# CYP505E5 flavodoxin-like domain: minibinder variant notes

## Target and site

The target is the flavodoxin-like domain of CYP505E5, a self-sufficient cytochrome P450 monooxygenase from *Aspergillus niger*. In enzymes of this kind, such a domain carries FMN and passes electrons towards the heme.

Target sequence: VSFFYGSNSGTCKALAHQLASNMMSRGYTTQKLAPLDNAVGNLPRDQPVIILTTTYDGQPTDDAKKFVAWLETGNVPSLQGISYAVFGCGHHDWTQTFYRIPILIDDLMHKAGATRLAPRGAANAAVSDLFSDLEAWEETSL

The site is mostly helical. It includes target residues between Thr11 and Ser25, the loop residues Ser9, Gly10 and Gly27 to Thr30, and a second helical patch at Leu130, Phe131 and Glu135. Small and greasy surfaces (Ala14, Ala20, Met24, Phe131) sit beside polar ones (Lys13, His17, Gln18, Asn22).

The binder is a 65-residue minibinder that meets this site with two helices.

Starting design: SFREEMIRAFRESLEVIAELIAENRRRMREHAGDPRLARHNANTDRILQEVYSRRQAQLERVLAQ

A model of the two together, with the target as the first chain:
Amino acid sequence: VSFFYGSNSGTCKALAHQLASNMMSRGYTTQKLAPLDNAVGNLPRDQPVIILTTTYDGQPTDDAKKFVAWLETGNVPSLQGISYAVFGCGHHDWTQTFYRIPILIDDLMHKAGATRLAPRGAANAAVSDLFSDLEAWEETSL
Amino acid sequence: SFREEMIRAFRESLEVIAELIAENRRRMREHAGDPRLARHNANTDRILQEVYSRRQAQLERVLAQ
């Protein structure tokens, strides 16, 4: 499994590590755990791709800006054969559009031909159950 | 072996999480006078500590096998 994260504060990076470790305990090898910008032109087809990211002030995080721009400009080759799932973190206090970037990535990857492994997961960091949301999503969907 | 791979991965992950904790604690000191950022950074510290504790427990379980 390859994990790509978008994180300014380190929260989604830490959650990516949490999910990767839980999945390793279930027998799934972590092939990559890297910033989303490292996925530009580098999405694997031979393994699942799990994306954990957030919206920062209505925009991608600093380590996801190239990835989002790549998807938005339409210069992406076909993503057919890529299997993926997206988990979005949000916080009501920071933005009125706190899930914008996870939704955008999910929509654009699907339009480019990638196959969803699971419905998009979501958590609100303003509430104390962020780990419960991630664990529930893993349990029901992954 | 897969067990050896898990041990290496969990140890590497603990180092990464420790670096994130240290980095966030610098932000907590830097922004202590901004109530909104102070609350956000304190919540980040709580999350990072929990991830660290969960990973440490996972490593201990694998080592005990």

In helix 1, Phe2, Met6, Ala9 and Phe10 lay along the target's Ser21 to Thr29 stretch, while Ser13, Val16, Ile17 and Leu20 ran back towards Gly10. In helix 2, Ile47, Glu50, Val51 and Arg54 covered Phe131, and Arg55 and Gln58 hydrogen-bonded along the target helix.

All structures and binding effects below were computed; none was measured in a laboratory. "The reference" is the best design so far, and each variant was built from it and compared with it.

## L20Y

Leu20, in helix 1 of the binder, packed against the target's Gly10 and Lys13. The mutation put a larger aromatic side chain with a hydroxyl group in its place.

The variant was predicted to be severely damaging, and the reference stayed as it was. The model no longer placed the binder reliably, so no contacts could be read for Tyr20. The added bulk may not have fitted beside Gly10 and Lys13.

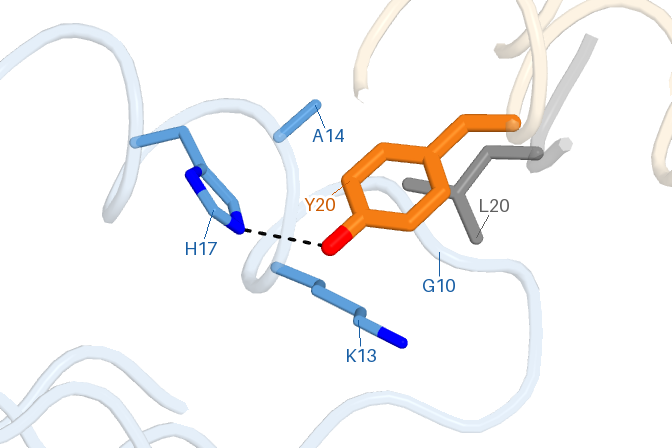
L20Y beside target residues Gly10, Lys13, Ala14 and His17, with the old side chain in gray, the new one in orange and the target in blue. Each close-up shows one of several predicted models, with close polar atoms joined by dashes; the discussion ignores those that don't recur across predictions.

## V16T + T44I

Val16 rested on the target's His17 from helix 1. Thr44, in helix 2, only grazed Ser9 and Thr11. V16T swapped a methyl group for a hydroxyl at nearly the same size, while T44I made its position fully nonpolar.

By the score this pair was far inferior, and the reference was kept. The binding pose became unreliable, leaving no contacts to compare. Thr16 may have been too polar against His17, but the two mutations were not separated.

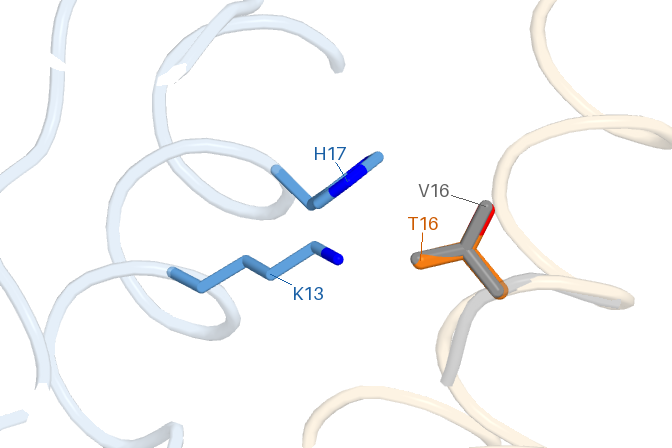
V16T beside target residues Lys13 and His17.

## F2M + H40I

Phe2, near the start of helix 1, packed against Met24, Gly27 and Thr29 of the target. His40, in helix 2, had slight contact with Ser9 and Trp94. The variant replaced the aromatic ring with a flexible thioether chain and the imidazole with a branched aliphatic group.

Computed binding went down sharply, so neither mutation was carried forward. Again the model gave no dependable placement. Loss of the flat ring at position 2 is one plausible cause, though H40I could have contributed.

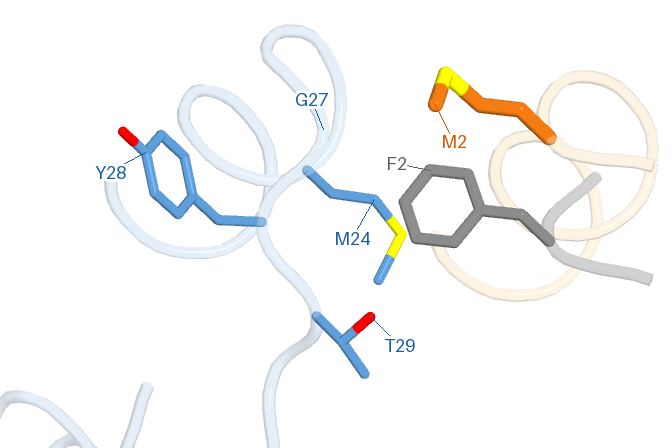
F2M beside target residues Met24, Gly27, Tyr28 and Thr29.

## F10Y

Phe10 sat in the middle of helix 1, against the target's Ser21. The mutation kept the ring and added a hydroxyl group.

This was a much poorer predicted binder than the reference, which did not change. No trustworthy contacts remained for Tyr10. The hydroxyl may have been unwelcome in a packed spot, but the old contacts alone do not explain so large a loss.

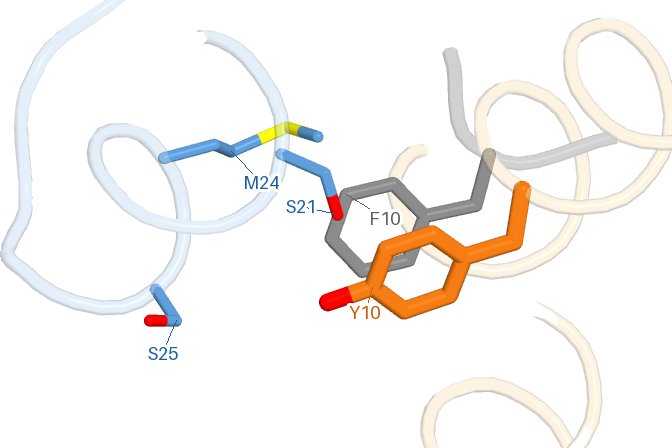
F10Y beside target residues Ser21, Met24 and Ser25.

## F10L

The same Phe10, still packed against Ser21, was next changed to leucine, which is nonpolar but smaller and not aromatic.

The mutation was predicted to be highly damaging, and Phe10 was retained. The modelled complex was again too uncertain to show what Leu10 touched. Here the likely cost was the missing ring, since no polar group had been added.

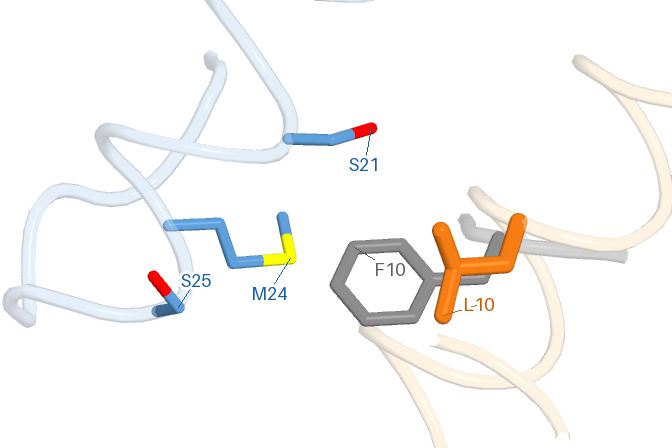
F10L beside target residues Ser21, Met24 and Ser25.

## E5R

Glu5, in helix 1, made only slight contact with the target's Met24 and Thr29. E5R reversed its charge and lengthened the side chain.

Despite that modest starting contact, the variant was far inferior by the score, and the reference stood. Arg5 had no reliably modelled contacts. Nothing in the earlier interface accounts for the size of the drop.

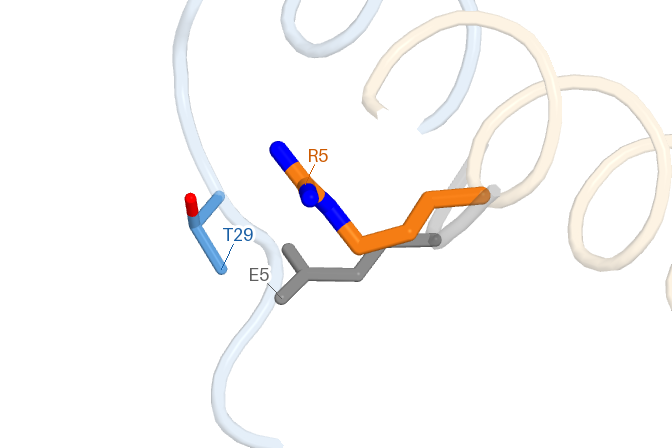
E5R beside target residue Thr29.

## F2H + F10Y + R27L + V51L

Four positions changed together. Phe2 packed against Met24, Gly27 and Thr29, and Phe10 against Ser21. Arg27, late in helix 1, hydrogen-bonded to the backbone of Ser9. Val51, in helix 2, packed against Ala14 and Phe131. The replacements were histidine, tyrosine, leucine and leucine.

The combination was predicted to be strongly damaging and was not adopted. Its pose could not be trusted at any of the four positions. More polar rings at 2 and 10 and the lost hydrogen bond at 27 may all have counted, but their shares are unknown.

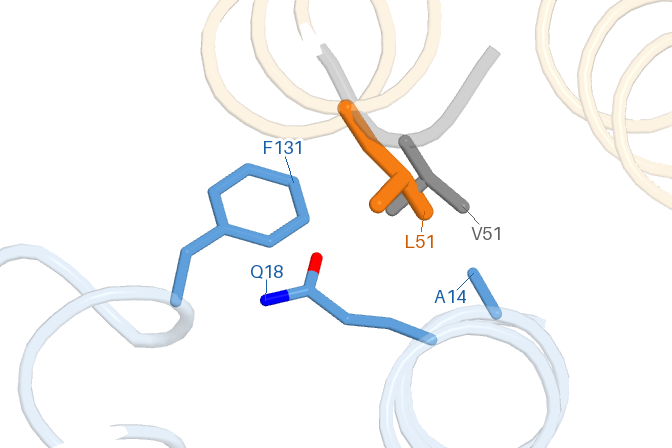
V51L beside target residues Ala14, Gln18 and Phe131.

## M6F + I47L

Met6, in helix 1, packed against Met24 of the target. Ile47, in helix 2, packed against Thr11, Leu130 and Phe131. Both replacements were nonpolar, with phenylalanine adding a ring at 6 and leucine changing the branching at 47.

Computed binding fell a long way, and the reference remained in place. No dependable contacts were modelled for Phe6 or Leu47. A change of side-chain shape may have mattered, but the contacts do not show which mutation was responsible.

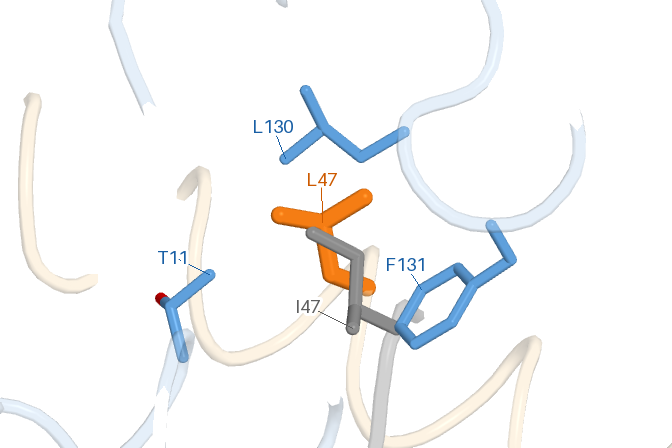
I47L beside target residues Thr11, Leu130 and Phe131.

## V16T + I17A + E50D + R55H

Val16 packed against His17, Ile17 against Ala14 and Glu50 against Phe131. Arg55 hydrogen-bonded to Ser21 and to the backbone of His17. The variant made position 16 more polar, cut back the side chains at 17 and 50, and replaced arginine with histidine.

It was a far poorer predicted binder, so all four original residues stayed. The model found no reliable arrangement for the new side chains. Shorter reach at several positions is a reasonable suspect, with no single mutation isolated.

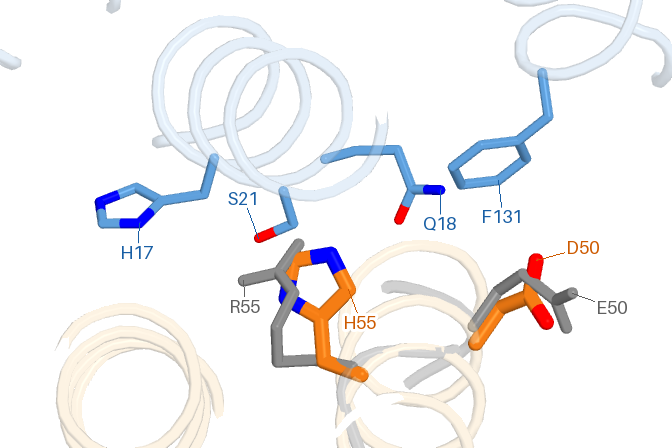
R55H and E50D, laid onto the earlier design's pose, beside target residues His17, Gln18, Ser21 and Phe131.

## L48F

Leu48, in helix 2, made only slight contact with Gly10 and Ala14 of the target. The mutation offered a larger, aromatic side chain.

L48F was predicted to be highly advantageous and became the new reference. Phe48 packed against Gly10, Thr11 and Ala14, while Arg36 lost its hydrogen bond to the backbone of Asp93. The ring probably filled space that leucine had left open beside these small residues.

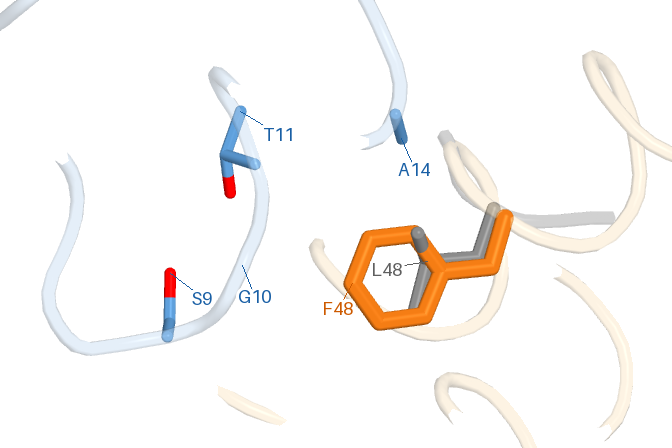
L48F beside target residues Ser9, Gly10, Thr11 and Ala14.

## F48M + Q58R

Phe48 now packed against Gly10, Thr11 and Ala14. Gln58, further along helix 2, hydrogen-bonded to the target's Asn22. The variant put methionine at 48 and a longer, charged arginine at 58.

By the score it was far inferior, and Phe48 and Gln58 were kept. Met48 only brushed Thr11, whereas Arg58 still hydrogen-bonded to Asn22. Met6 gained packing against Ser25 and Arg55 a hydrogen bond to Asn22, but Ser13 lost its hydrogen bond to His17 and Ile17 its packing against Ala14 and His17. The weaker packing at 48 probably contributed, although Q58R was not tested alone.

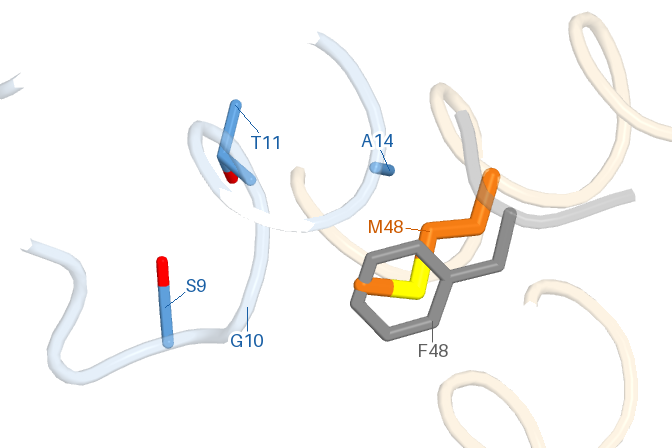
F48M beside target residues Ser9, Gly10, Thr11 and Ala14.

## M6W + L20E + N43D + R54M

Met6 packed against Met24, and Leu20 now packed against Lys13 and Ala14. Asn43 had slight contact with Ala125, and Arg54 formed a salt bridge with Glu135. The replacements were tryptophan, glutamate, aspartate and methionine.

This set was predicted to be severely damaging and left the reference unchanged. The pose was no longer reliable. Methionine cannot form the salt bridge to Glu135, which may have been part of the cost, but the four changes cannot be told apart.

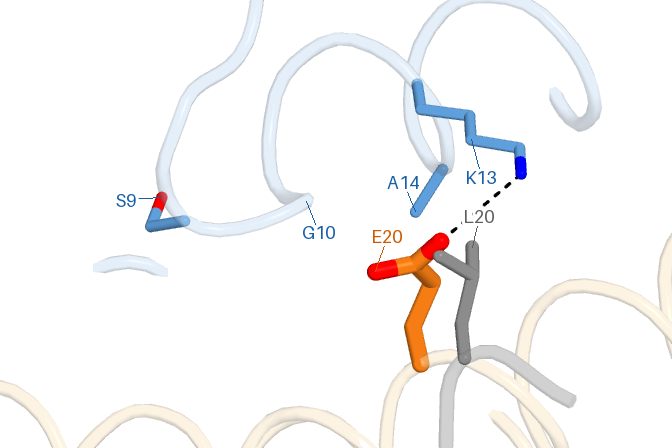
L20E beside target residues Ser9, Gly10, Lys13 and Ala14.

## A9F + T44D

Ala9, in helix 1, touched the target only at Met24. Thr44, in helix 2, had slight contact with Thr11. A9F introduced a large ring, and T44D a negative charge.

The pair was a better predicted binder and was carried forward as the reference. Phe9 packed against Ala20, Ser21, Met24, Thr30 and Leu33, while Asp44 hydrogen-bonded to Ser9 and Thr11. Phe2 also gained Tyr28, Ser13 packed against His17, and Arg55 exchanged its hydrogen bond to the His17 backbone for packing against Gln18. The broad nonpolar contact of Phe9 likely helped, though the credit is shared with T44D.

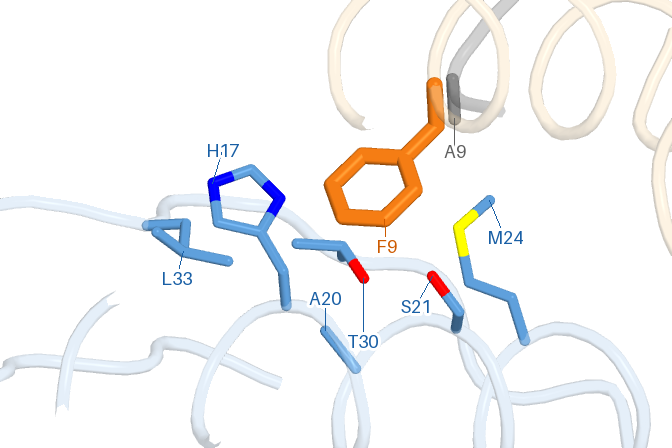
A9F beside target residues His17, Ala20, Ser21, Met24, Thr30 and Leu33.

## R39S

Arg39, in helix 2, had formed a salt bridge with Asp93 in the starting design, but held no steady contact with the target in the current reference. Serine is shorter and uncharged.

R39S was predicted to be tolerated: the score was about level, and the reference kept Arg39. Ser39 made no lasting contact either. Arg55 regained its hydrogen bond to the His17 backbone and lost its packing against Gln18. With no contact to lose at 39, a near-neutral result is unsurprising.

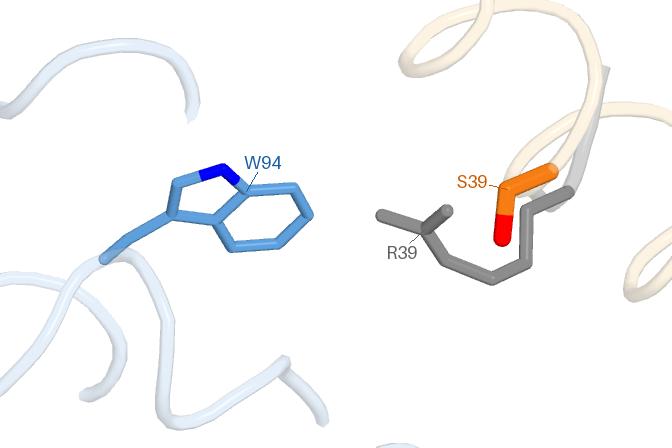
R39S beside target residue Trp94.

## F2Y + E5P + L20Y + D44N

Phe2 packed against Met24, Gly27, Tyr28 and Thr29, while Glu5 had slight contact with Met24 and Thr29. Leu20 packed against Gly10, Lys13 and Ala14, and Asp44 hydrogen-bonded to Ser9 and Thr11. The variant introduced two tyrosines, a proline in helix 1, and an uncharged asparagine at 44.

Computed binding went down heavily, and none of the mutations was kept. No reliable contacts survived for comparison. The larger Tyr20 may again have fitted poorly, but the other three changes are equally open to blame.

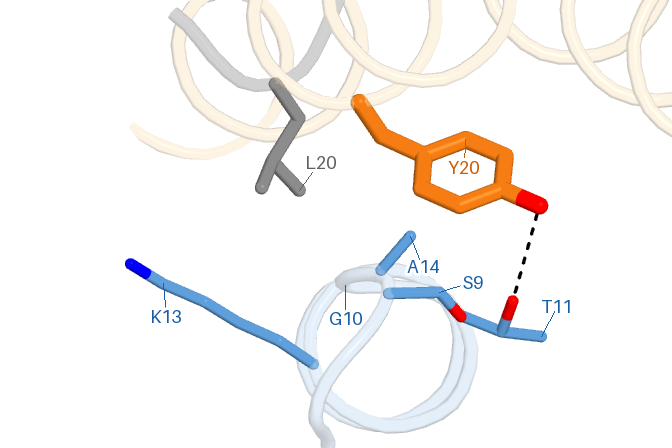
L20Y beside target residues Ser9, Gly10, Thr11, Lys13 and Ala14.

## E5A + F9Y + E50Q + V51T

Glu5 had slight contact with Met24 and Thr29. Phe9 packed against Ala20, Ser21, Met24, Thr30 and Leu33, and both Glu50 and Val51 packed against Phe131. The variant shortened residue 5, added a hydroxyl at 9, removed the charge at 50 and made 51 more polar.

It was predicted to be strongly damaging, so the reference was unchanged. Tyr9 gained hydrogen bonds to His17 and its backbone but lost Leu33. Gln50 made only light contact with Asp129 and Phe131, Thr51 with Ala14 and Gln18, and Ala5 with Met24. Arg55 and Gln58 gained hydrogen bonds, to the His17 backbone and Ser21, while Phe2 lost Tyr28 and Ser13 its packing against His17. Weaker cover over Phe131 may have outweighed the new hydrogen bonds.

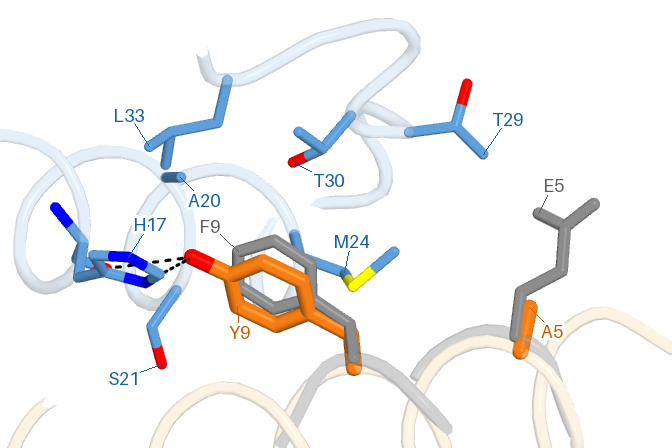
F9Y and E5A beside target residues His17, Ala20, Ser21, Met24, Thr29, Thr30 and Leu33.

## R36E + D44Y + R55I + Q58L

All four positions lie in helix 2. Arg36 packed against Trp94, and Asp44 hydrogen-bonded to Ser9 and Thr11. Arg55 hydrogen-bonded to Gln18, Ser21 and Asn22 and packed against the first two, while Gln58 hydrogen-bonded to Asn22 and Ser25. The variant reversed the charge at 36, placed an aromatic ring at 44, and made 55 and 58 nonpolar.

This combination was superior by the score and became the reference. Ile55 packed against His17 and Gln18, Leu58 against Ser21 and Tyr44 against Ser9; Glu36 had no steady contact. Arg27 lost its contacts with Ser9, including a backbone hydrogen bond, and Phe48 lost Thr11. Nonpolar packing may have repaid the lost hydrogen bonds, but the gain belongs to the set.

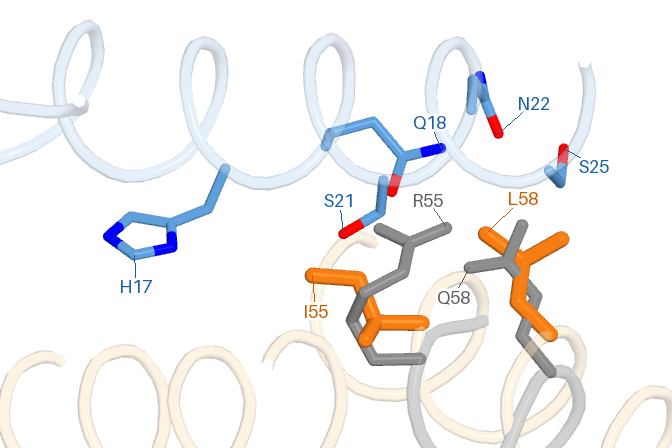
R55I and Q58L beside target residues His17, Gln18, Ser21, Asn22 and Ser25.

## F2Y + F10R + S13F + L20V

These positions run along helix 1. Phe2 packed against Met24, Gly27, Tyr28 and Thr29, Phe10 against Ser21, and Leu20 against Ala14. Ser13 packed against His17 and hydrogen-bonded to it. The variant added a hydroxyl at 2, a charge at 10 and a large ring at 13, and trimmed residue 20.

The result was a far poorer predicted binder, and the reference held. The binder shifted on the target: Tyr2 only skimmed Met24, and Arg10 had no lasting contact. Phe13 packed against Ala14, His17 and Gln18, and Val20 against Gly10. Phe9 exchanged Thr30 for His17, Val16 gained Ala14 as Ile17 lost it, and Tyr44 moved from Ser9 to Leu130. Bulky Phe13 may have pushed the helix out of place, but the other changes could also have done so.

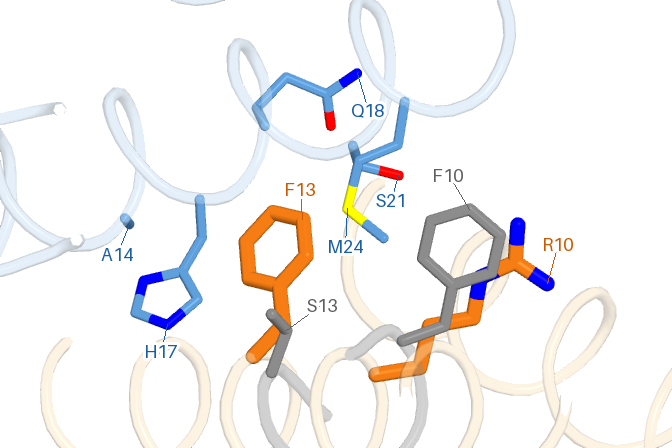
S13F and F10R beside target residues Ala14, His17, Gln18, Ser21 and Met24.

## I55K

Ile55, in helix 2, packed against His17 and Gln18. The mutation replaced it with a long, positively charged side chain.

I55K was predicted to be damaging, to a plain rather than drastic degree, and Ile55 stayed. Lys55 hydrogen-bonded to Ser21 and the backbone of His17 and still packed against His17, but no longer against Gln18. Phe48 regained Thr11. The cost of crowding a charge into this packed surface probably exceeded the value of the hydrogen bonds.

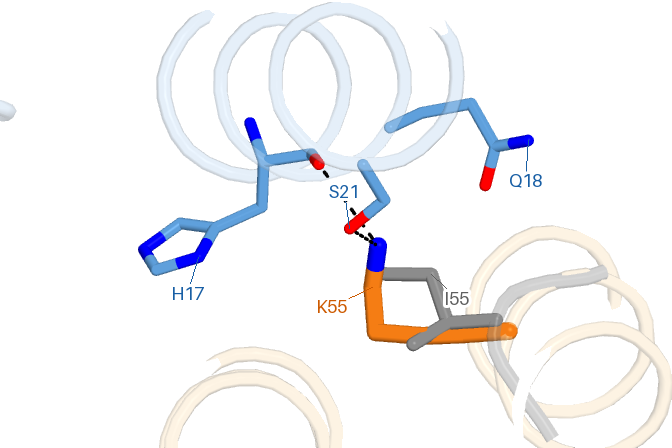
I55K beside target residues His17, Gln18 and Ser21.

## Final design

The overall best was the R36E + D44Y + R55I + Q58L variant, which also carried L48F and A9F. It was predicted to be a far better binder than the starting design, with a confidently modelled interface.

Final design: SFREEMIRFFRESLEVIAELIAENRRRMREHAGDPELARHNANYDRIFQEVYSRIQALLERVLAQ

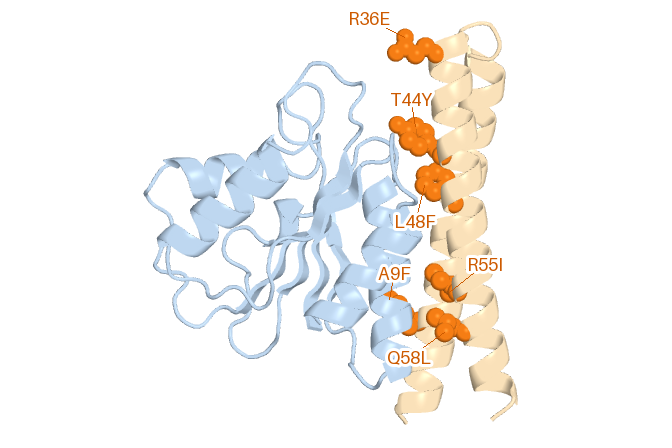
The whole final complex, with the target in pale blue, the binder in pale orange, and the side chains that differ from the start, at positions 9, 36, 44, 48, 55 and 58, as orange spheres.

## What this target wants from a binder

The predictions favor a nonpolar, well-filled interface along the target's Thr11 to Ser25 stretch. The clearest lesson is at binder position 48, where phenylalanine alone gave a large predicted gain over leucine beside Gly10 and Ala14. Position 10 favors phenylalanine: tyrosine and leucine each did much worse alone. Position 55 favors isoleucine over lysine, even though lysine made more hydrogen bonds.

Other preferences are less certain because mutations came together. Phenylalanine at 9 and leucine at 58 arrived in improved combinations, as did tyrosine at 44. Phenylalanine at 2, valine or a similar nonpolar residue at 51, and isoleucine at 47 are best kept, since every variant that changed them lost ground. Leucine at 20 also looks worth keeping; tyrosine there did badly alone. Arg54, which can pair with Glu135, is a sensible polar contact to retain at the edge.

The predictions advise against adding polarity or charge within the packed surface, or trading good packing for a few hydrogen bonds. Position 39 appears free to vary. Position 5 does not, although its slight contacts do not explain why. Many variants of the starting design lost a reliable pose altogether, so those results say more about a fragile modelled complex than about the exact role of each side chain.